Student: Which surface of the target, a THD domain-containing protein from Percomorphaceae, does this minibinder cover?
Target: MVVRQQTAHKSGYLQWDMDHSVLKSVRYYHNMWLTIEQPGDYYVYSRVTFSKGDPKLPLVSMVKLRESEKIEEKIVMQAYCNLDSSGVSQLCTATQGELLTLEKGNQLSVWLPDLSLVNYEEGATTFGIFRL
Starting binder: GDDAYAVLDAGGRRRRPFLFERADLTLTRRDGFIRFRIRDERGRVVAAADVPTSLSRREQLAQLYHALFAVESELSNPSVARFARRIKRFVDQ

Folding the sequences together gives this model.
């Protein structure tokens, strides 16, 4: 029997719990990317709740867009919040919502510098899109 | 076309203790505005917007979806999706 080493990753894309998620006419790719099937204008929002971190450093969430799997992604939305240094155990929530014009094959994800800081309680961290 | 949407949750399998289980959305056209109201099970207004009917379809939907997003944390994901579909249908009437 071989003992395997595990590497901890801090930065990365949020993965979504499909048992608590709803999709229609949008594909979910590799547990991280929403893939657009119908072009058009979309209301895109994210809400990331953090329960850990240094109160002196802003916590950041980013919505990433790539035109396709082969094209380098770019940040299309980002939000910040800070934990309150004066309080006992604190939460902060970074929220954002905007219209984006999307084409078939475009992919959206939420990326964080440190996934370990996120609050994973049901309903605490969400990502959604609605085609107009 | 058909609806296209996603409502994703990173959270686990635990039930949320403060969801609006029987929230009610109302949409009406009155006095040149679309009146958006979400009420909790006690009838209290927990979200509200008045969106001018003179705005384009795009802008009407943007403002109404923004209003829905303001309370999405208190709704189940199926309810958010259902309300988003009702908003689109209402604007397209």

Tutor: Mostly a surface of strands and their loops. The binder's first strand pairs with the target's backbone around Val22 to Lys24 and Phe127 to Arg131, while its helices cover the target's Tyr43, Tyr45, Phe130 and Leu132. All structures and binding changes here are predicted, not measured.

Student: What does R16K/R57K/R58K/A84L do?

Tutor: It is predicted to weaken binding greatly. In the binder's first helix, Lys58 keeps the salt bridge to target Asp41 but loses arginine's contact with Leu99. Binder positions 16 and 57 hardly engage. Leu84, in the second helix, still meets target Phe130, but binder Val80 no longer does, so crowding may contribute.

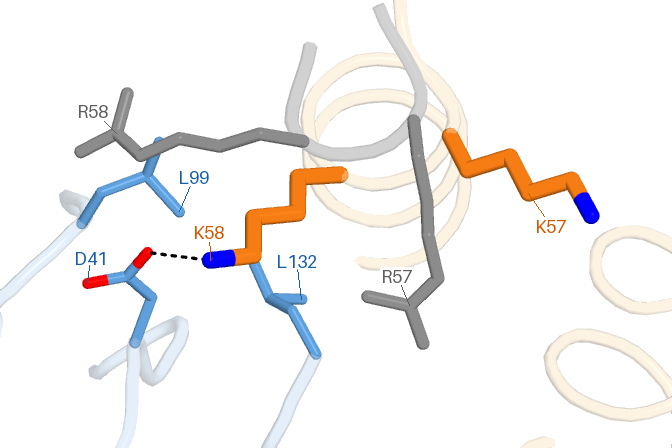
R58K and R57K near target Asp41, Leu99 and Leu132, with old side chains gray, new ones orange and target residues blue. Each close-up shows one of several predicted models, with close polar atoms joined by dashes; the discussion ignores those that don't recur across predictions.

Student: And E72K/A84L?

Tutor: Predicted affinity is far lower. Binder loop residue Glu72 lies against the target's Tyr45, forms a salt bridge with Arg47 and hydrogen-bonds to Thr126. Lysine only rests against Thr126 and puts positive charge near Arg47. That is a plausible cause, though A84L is present again.

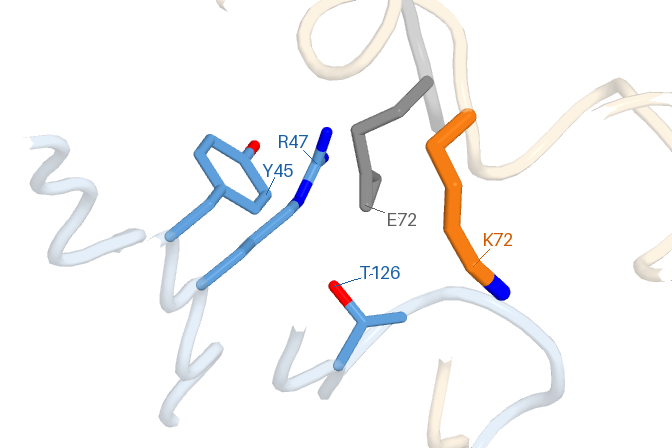
E72K with target Tyr45, Arg47 and Thr126.

Student: How does A6L/A10V fare?

Tutor: This candidate is a much poorer predicted binder. Ala6, on the binder strand, nestles against target Leu23 and Leu34 and pairs with the Ile129 backbone. Leucine loses all three, suggesting too little room. In the following loop, Val10 keeps target Trp16 and Tyr120 but loses the backbone hydrogen bond to Thr125.

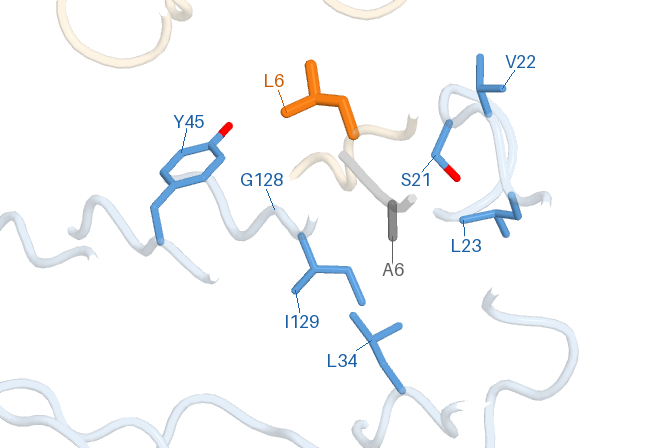
A6L among target Val22, Leu23, Leu34 and Ile129.

Student: What about Y5W/V7F/D9N/A84F?

Tutor: The set is predicted to impair binding. Trp5 adds target Val22 and Leu23 to its neighbours, while Phe7 and Phe84 keep the old contacts, including target Phe130. Asn9 removes a negative charge near target Glu122 but trades a hydrogen bond to the Gly123 backbone for one to His20. These contacts don't clearly explain the decline.

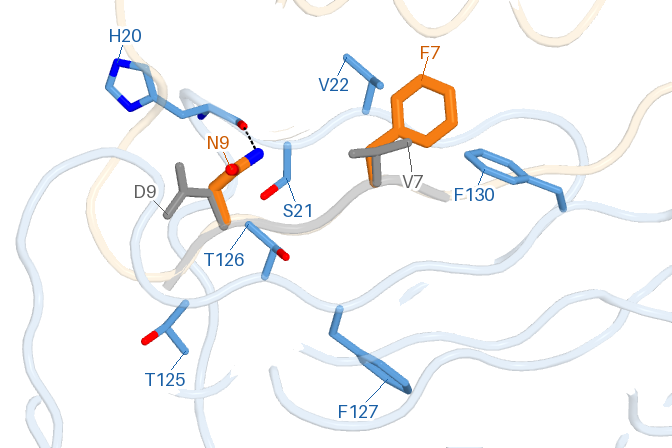
D9N and V7F near target His20, Ser21, Val22 and Phe130.

Student: What happens with Y5H/Y65M?

Tutor: It is predicted to be strongly deleterious. His5 on the binder strand still meets target Lys24 and Phe130, and Met65 on the first helix still meets target Tyr43, Phe130 and Leu132. Binder Asp3, however, loses target Lys24 and Ser25. Perhaps the two tyrosines cover this surface more fully than their smaller replacements.

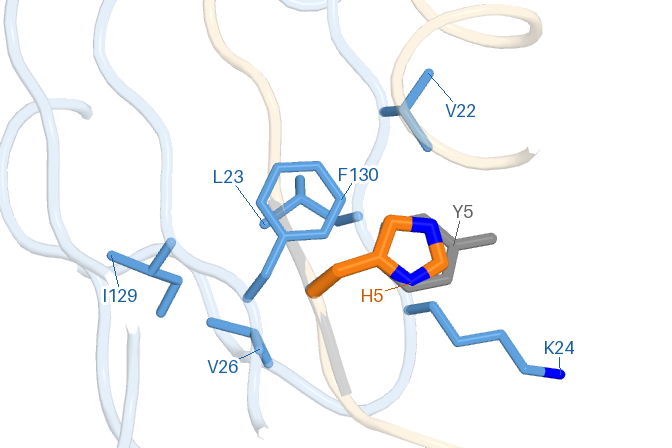
Y5H beside target Leu23, Lys24 and Phe130.

Student: And L8F/G12S/R16I/K88Q?

Tutor: Predicted affinity drops sharply. Binder Leu8 occupies a largely hydrophobic pocket lined by target Trp16, Leu23, Leu34 and Phe127. Phenylalanine reaches Met18 and Tyr28 there but loses Leu23. Ser12 gives up glycine's backbone bond to target His20, Ile16 only grazes the target, and Gln88 drops lysine's hydrogen bonds to the backbone of target Arg131 and Leu132. Any of these losses could matter.

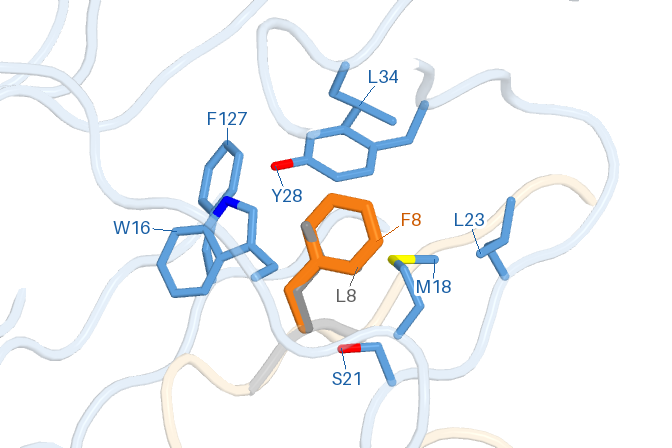
L8F amid target Trp16, Met18, Leu23, Tyr28, Leu34 and Phe127.

Student: What comes of D2E/L8M/A10K/R13K?

Tutor: It is predicted to be neutral, so the starting binder remains the working design. Flexible Met8 keeps leucine's contacts and adds target Tyr28. Lys10 extends to target Leu14 and Gln15 while preserving the backbone bond to Thr125. Glu2 gains a backbone bond to target Arg131, and Lys13 stays peripheral. Extra contacts need not raise predicted affinity.

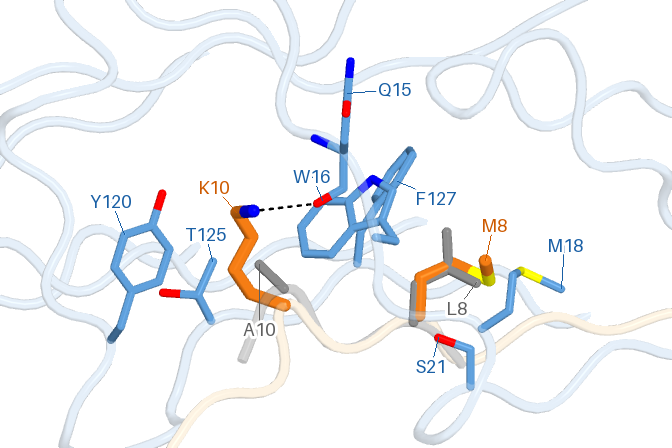
L8M and A10K with target Gln15, Trp16, Tyr120, Thr125 and Phe127.

Student: How about D2E/A10Q/R58F/L68F?

Tutor: This is a poorer predicted binder. Gln10 hydrogen-bonds to target Gln15 but loses backbone pairing with Thr125. Phe58 cannot form arginine's salt bridge with target Asp41, and it leaves Leu99. Glu2 and Phe68 make no firm contact, so the edits at 10 and 58 are the likelier causes.

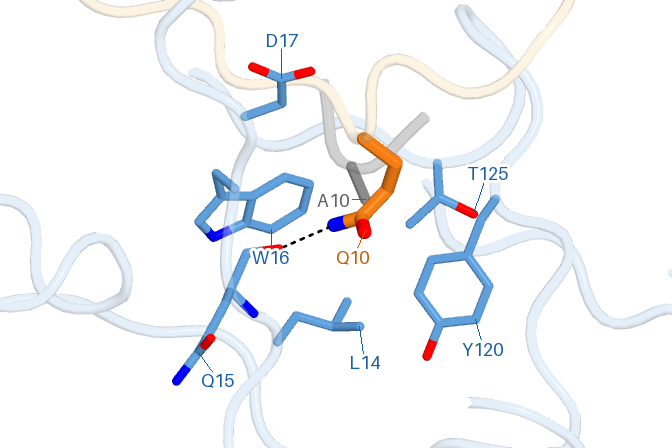
A10Q near target Gln15, Trp16, Tyr120 and Thr125.

Student: And D3N/Y5F/D9G/E72L?

Tutor: These edits are predicted to impair binding severely. Asn3 keeps aspartate's contacts, and Phe5 adds target Val22. Gly9 retains backbone pairing but has no side chain to bond with target Gly123, and may loosen the strand. Leu72 touches target Tyr45 and Thr126 yet offers neither the Arg47 salt bridge nor the Thr126 hydrogen bond.

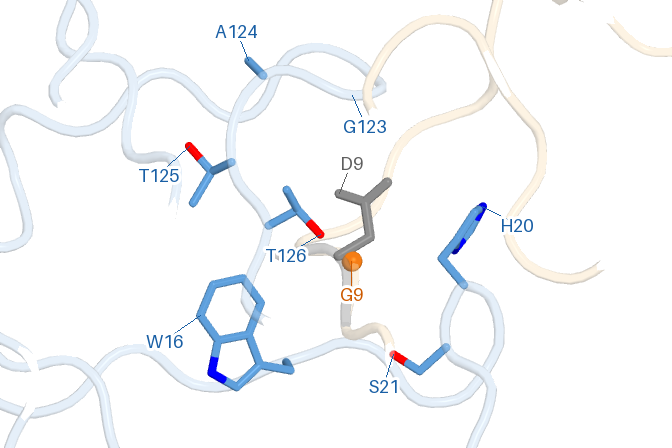
D9G near target His20, Ser21 and Gly123.

Student: What does D3N/L8K/L61F/E72Q give?

Tutor: A far poorer predicted binder, with no reliable placement on the target, so its contacts are unknown. Judging from the working design, Lys8 would bury a charge in the hydrophobic pocket, Gln72 would forfeit the salt bridge to target Arg47, and Phe61 would add bulk against target Leu132.

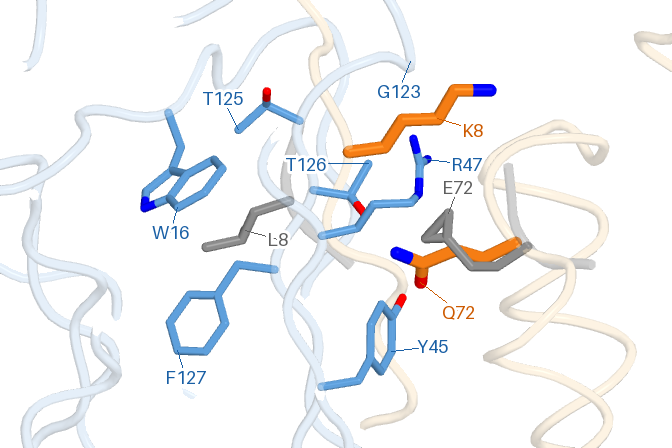
L8K and E72Q laid onto the earlier design's pose, with target Trp16, Tyr45, Arg47 and Phe127.

Student: How does A4V/H66D turn out?

Tutor: It is predicted to strengthen binding and becomes the working design. At the start of the binder strand, Val4 keeps alanine's contacts with target Tyr42 and Arg131 and adds Ser25 and Gln38. Valine suits strands and may fill this site better. Asp66, in the first helix, hydrogen-bonds to target Tyr43 as histidine does. Neither edit is tested alone, so the credit is shared.

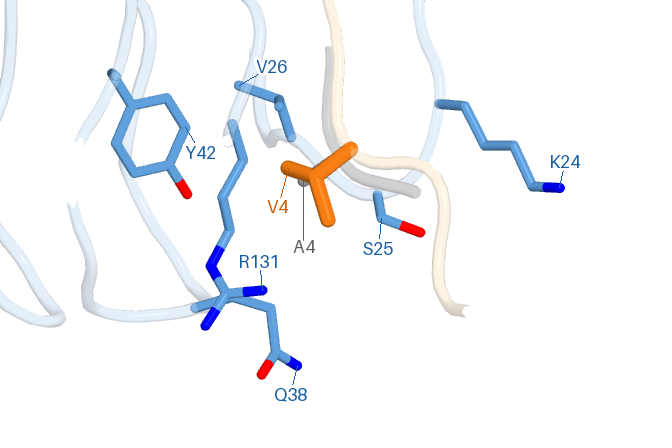
A4V with target Ser25, Gln38, Tyr42 and Arg131.

Student: On that working design, what about A10P/F69I?

Tutor: Predicted affinity is much lower, and the complex cannot be modelled with confidence. Pro10 lacks the amide hydrogen that backbone pairing with target Thr125 probably needs. Ile69 replaces a helix ring that lies against target Tyr45, and its branching suits helices less well. Both explanations are tentative.

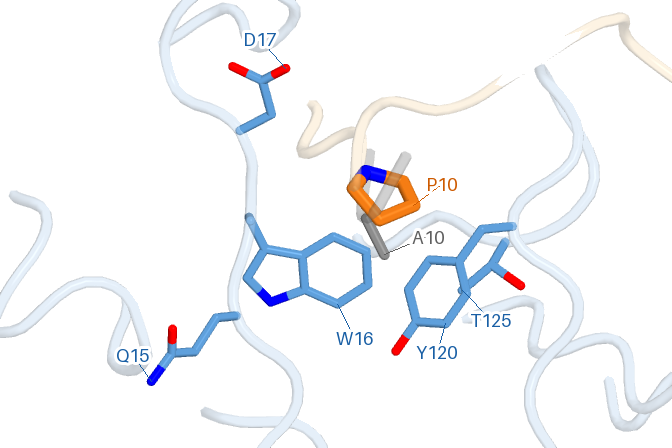
A10P near target Trp16, Tyr120 and Thr125.

Student: And A10P/G11K?

Tutor: The pair is predicted to be deleterious. Pro10 still sits against target Trp16, Tyr120 and Thr125, but the backbone bond to Thr125 is gone. Lys11 engages target Gln15, Trp16 and Asp17, where glycine has only glancing contacts, while binder Asp9 loses target Glu122 and Gly123. Since proline can dock here, it probably doesn't explain the previous candidate's uncertain placement by itself.

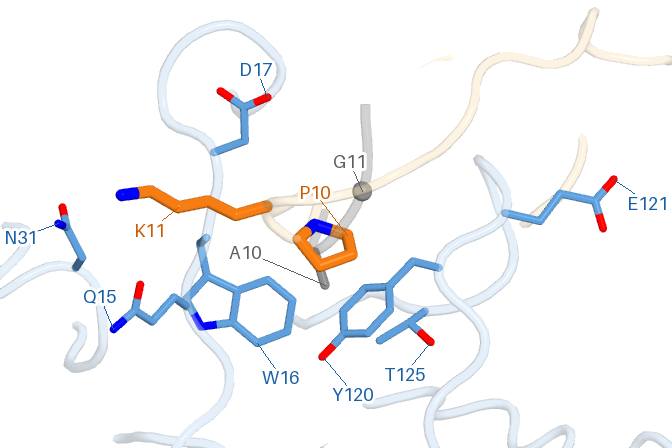
A10P and G11K with target Gln15, Trp16, Asp17, Tyr120 and Thr125.

Student: What is the result of R15P/S73G/N77P/K88R?

Tutor: It is predicted to improve binding, and all four edits join the working design. Pro15 gives up arginine's contact with target Glu121, but binder Arg16 now meets that residue and bonds to Glu122. Gly73 largely releases target Arg47. Pro77, at the start of the second helix, exchanges a hydrogen bond to target His20 for contact with Val22. Arg88 keeps lysine's contacts with target Arg131 and Leu132. The prolines may steady the binder's shape, though no edit is isolated.

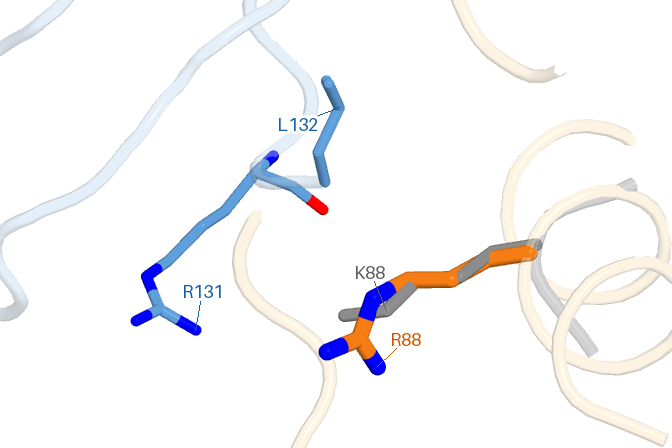
K88R beside target Arg131 and Leu132.

Student: What about R13K/R16K?

Tutor: Predicted affinity is essentially unchanged, and the working design stays. Binder position 13 only skims the target either way. Lys16 loses one hydrogen bond to target Glu122 but remains against Glu121 and Glu122, so either positive side chain seems to suit this acidic loop.

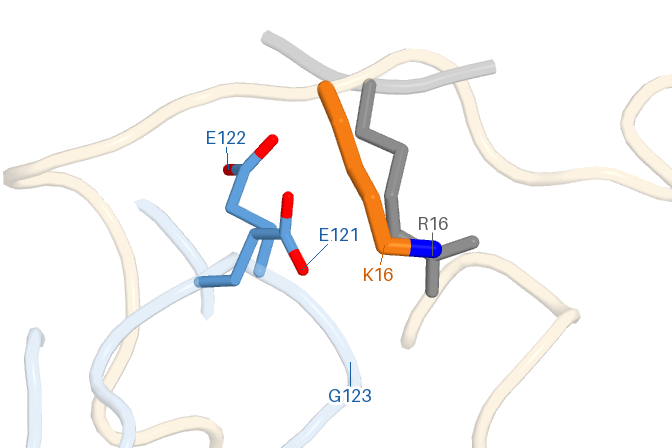
R16K with target Glu121, Glu122 and Gly123.

Student: And Y5F/F69M?

Tutor: This candidate is predicted to weaken binding. Phe5 keeps its backbone pairing with target Lys24 but loses Leu23. Met69 meets target Tyr43, Tyr45 and Phe130, rather than phenylalanine's Tyr45, Ser46, Arg47, Thr95 and Gln96. A broad ring may suit that patch better, although phenylalanine's own placement varies between predictions.

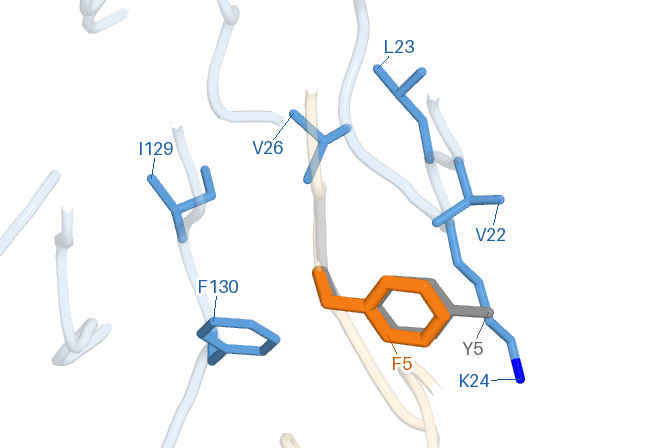
Y5F near target Val22, Leu23, Lys24 and Phe130.

Student: Which design is best overall?

Tutor: The one carrying A4V/R15P/H66D/S73G/N77P/K88R. Its predicted affinity is far higher than the starting binder's, and its interface is modelled with confidence.
Final binder: GDDVYAVLDAGGRRPRPFLFERADLTLTRRDGFIRFRIRDERGRVVAAADVPTSLSRREQLAQLYDALFAVEGELSPPSVARFARRIRRFVDQ

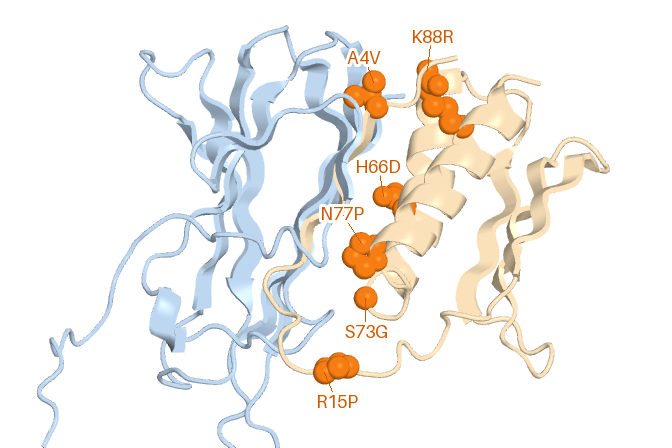
The final complex, with the target pale blue, the binder pale orange and side chains that differ from the start as orange spheres.

Student: So what does this target want from a binder?

Tutor: The predictions favor a strand with unbroken backbone pairing from binder position 4 into the loop at 10. Along it they favor valine at 4, tyrosine at 5, a small residue at 6, leucine or methionine in the pocket at 8, and aspartate at 9. Position 10 accepts alanine or lysine, both of which keep the bond to target Thr125, and a positive residue at 16 suits target Glu121 and Glu122.

On the helical side, they favor binder Arg58 against target Asp41, binder Tyr65 and Phe69 over the target's aromatic patch, a hydrogen-bonding partner for target Tyr43 at 66, and binder Glu72 opposite target Arg47. The best design also has prolines at 15 and 77, glycine at 73 and arginine at 88.

They disfavor bulk at binder positions 6 and 84, charge or a ring at 8, proline at 10, and loss of the acid at 72. Because every candidate combines edits, each preference remains an inference.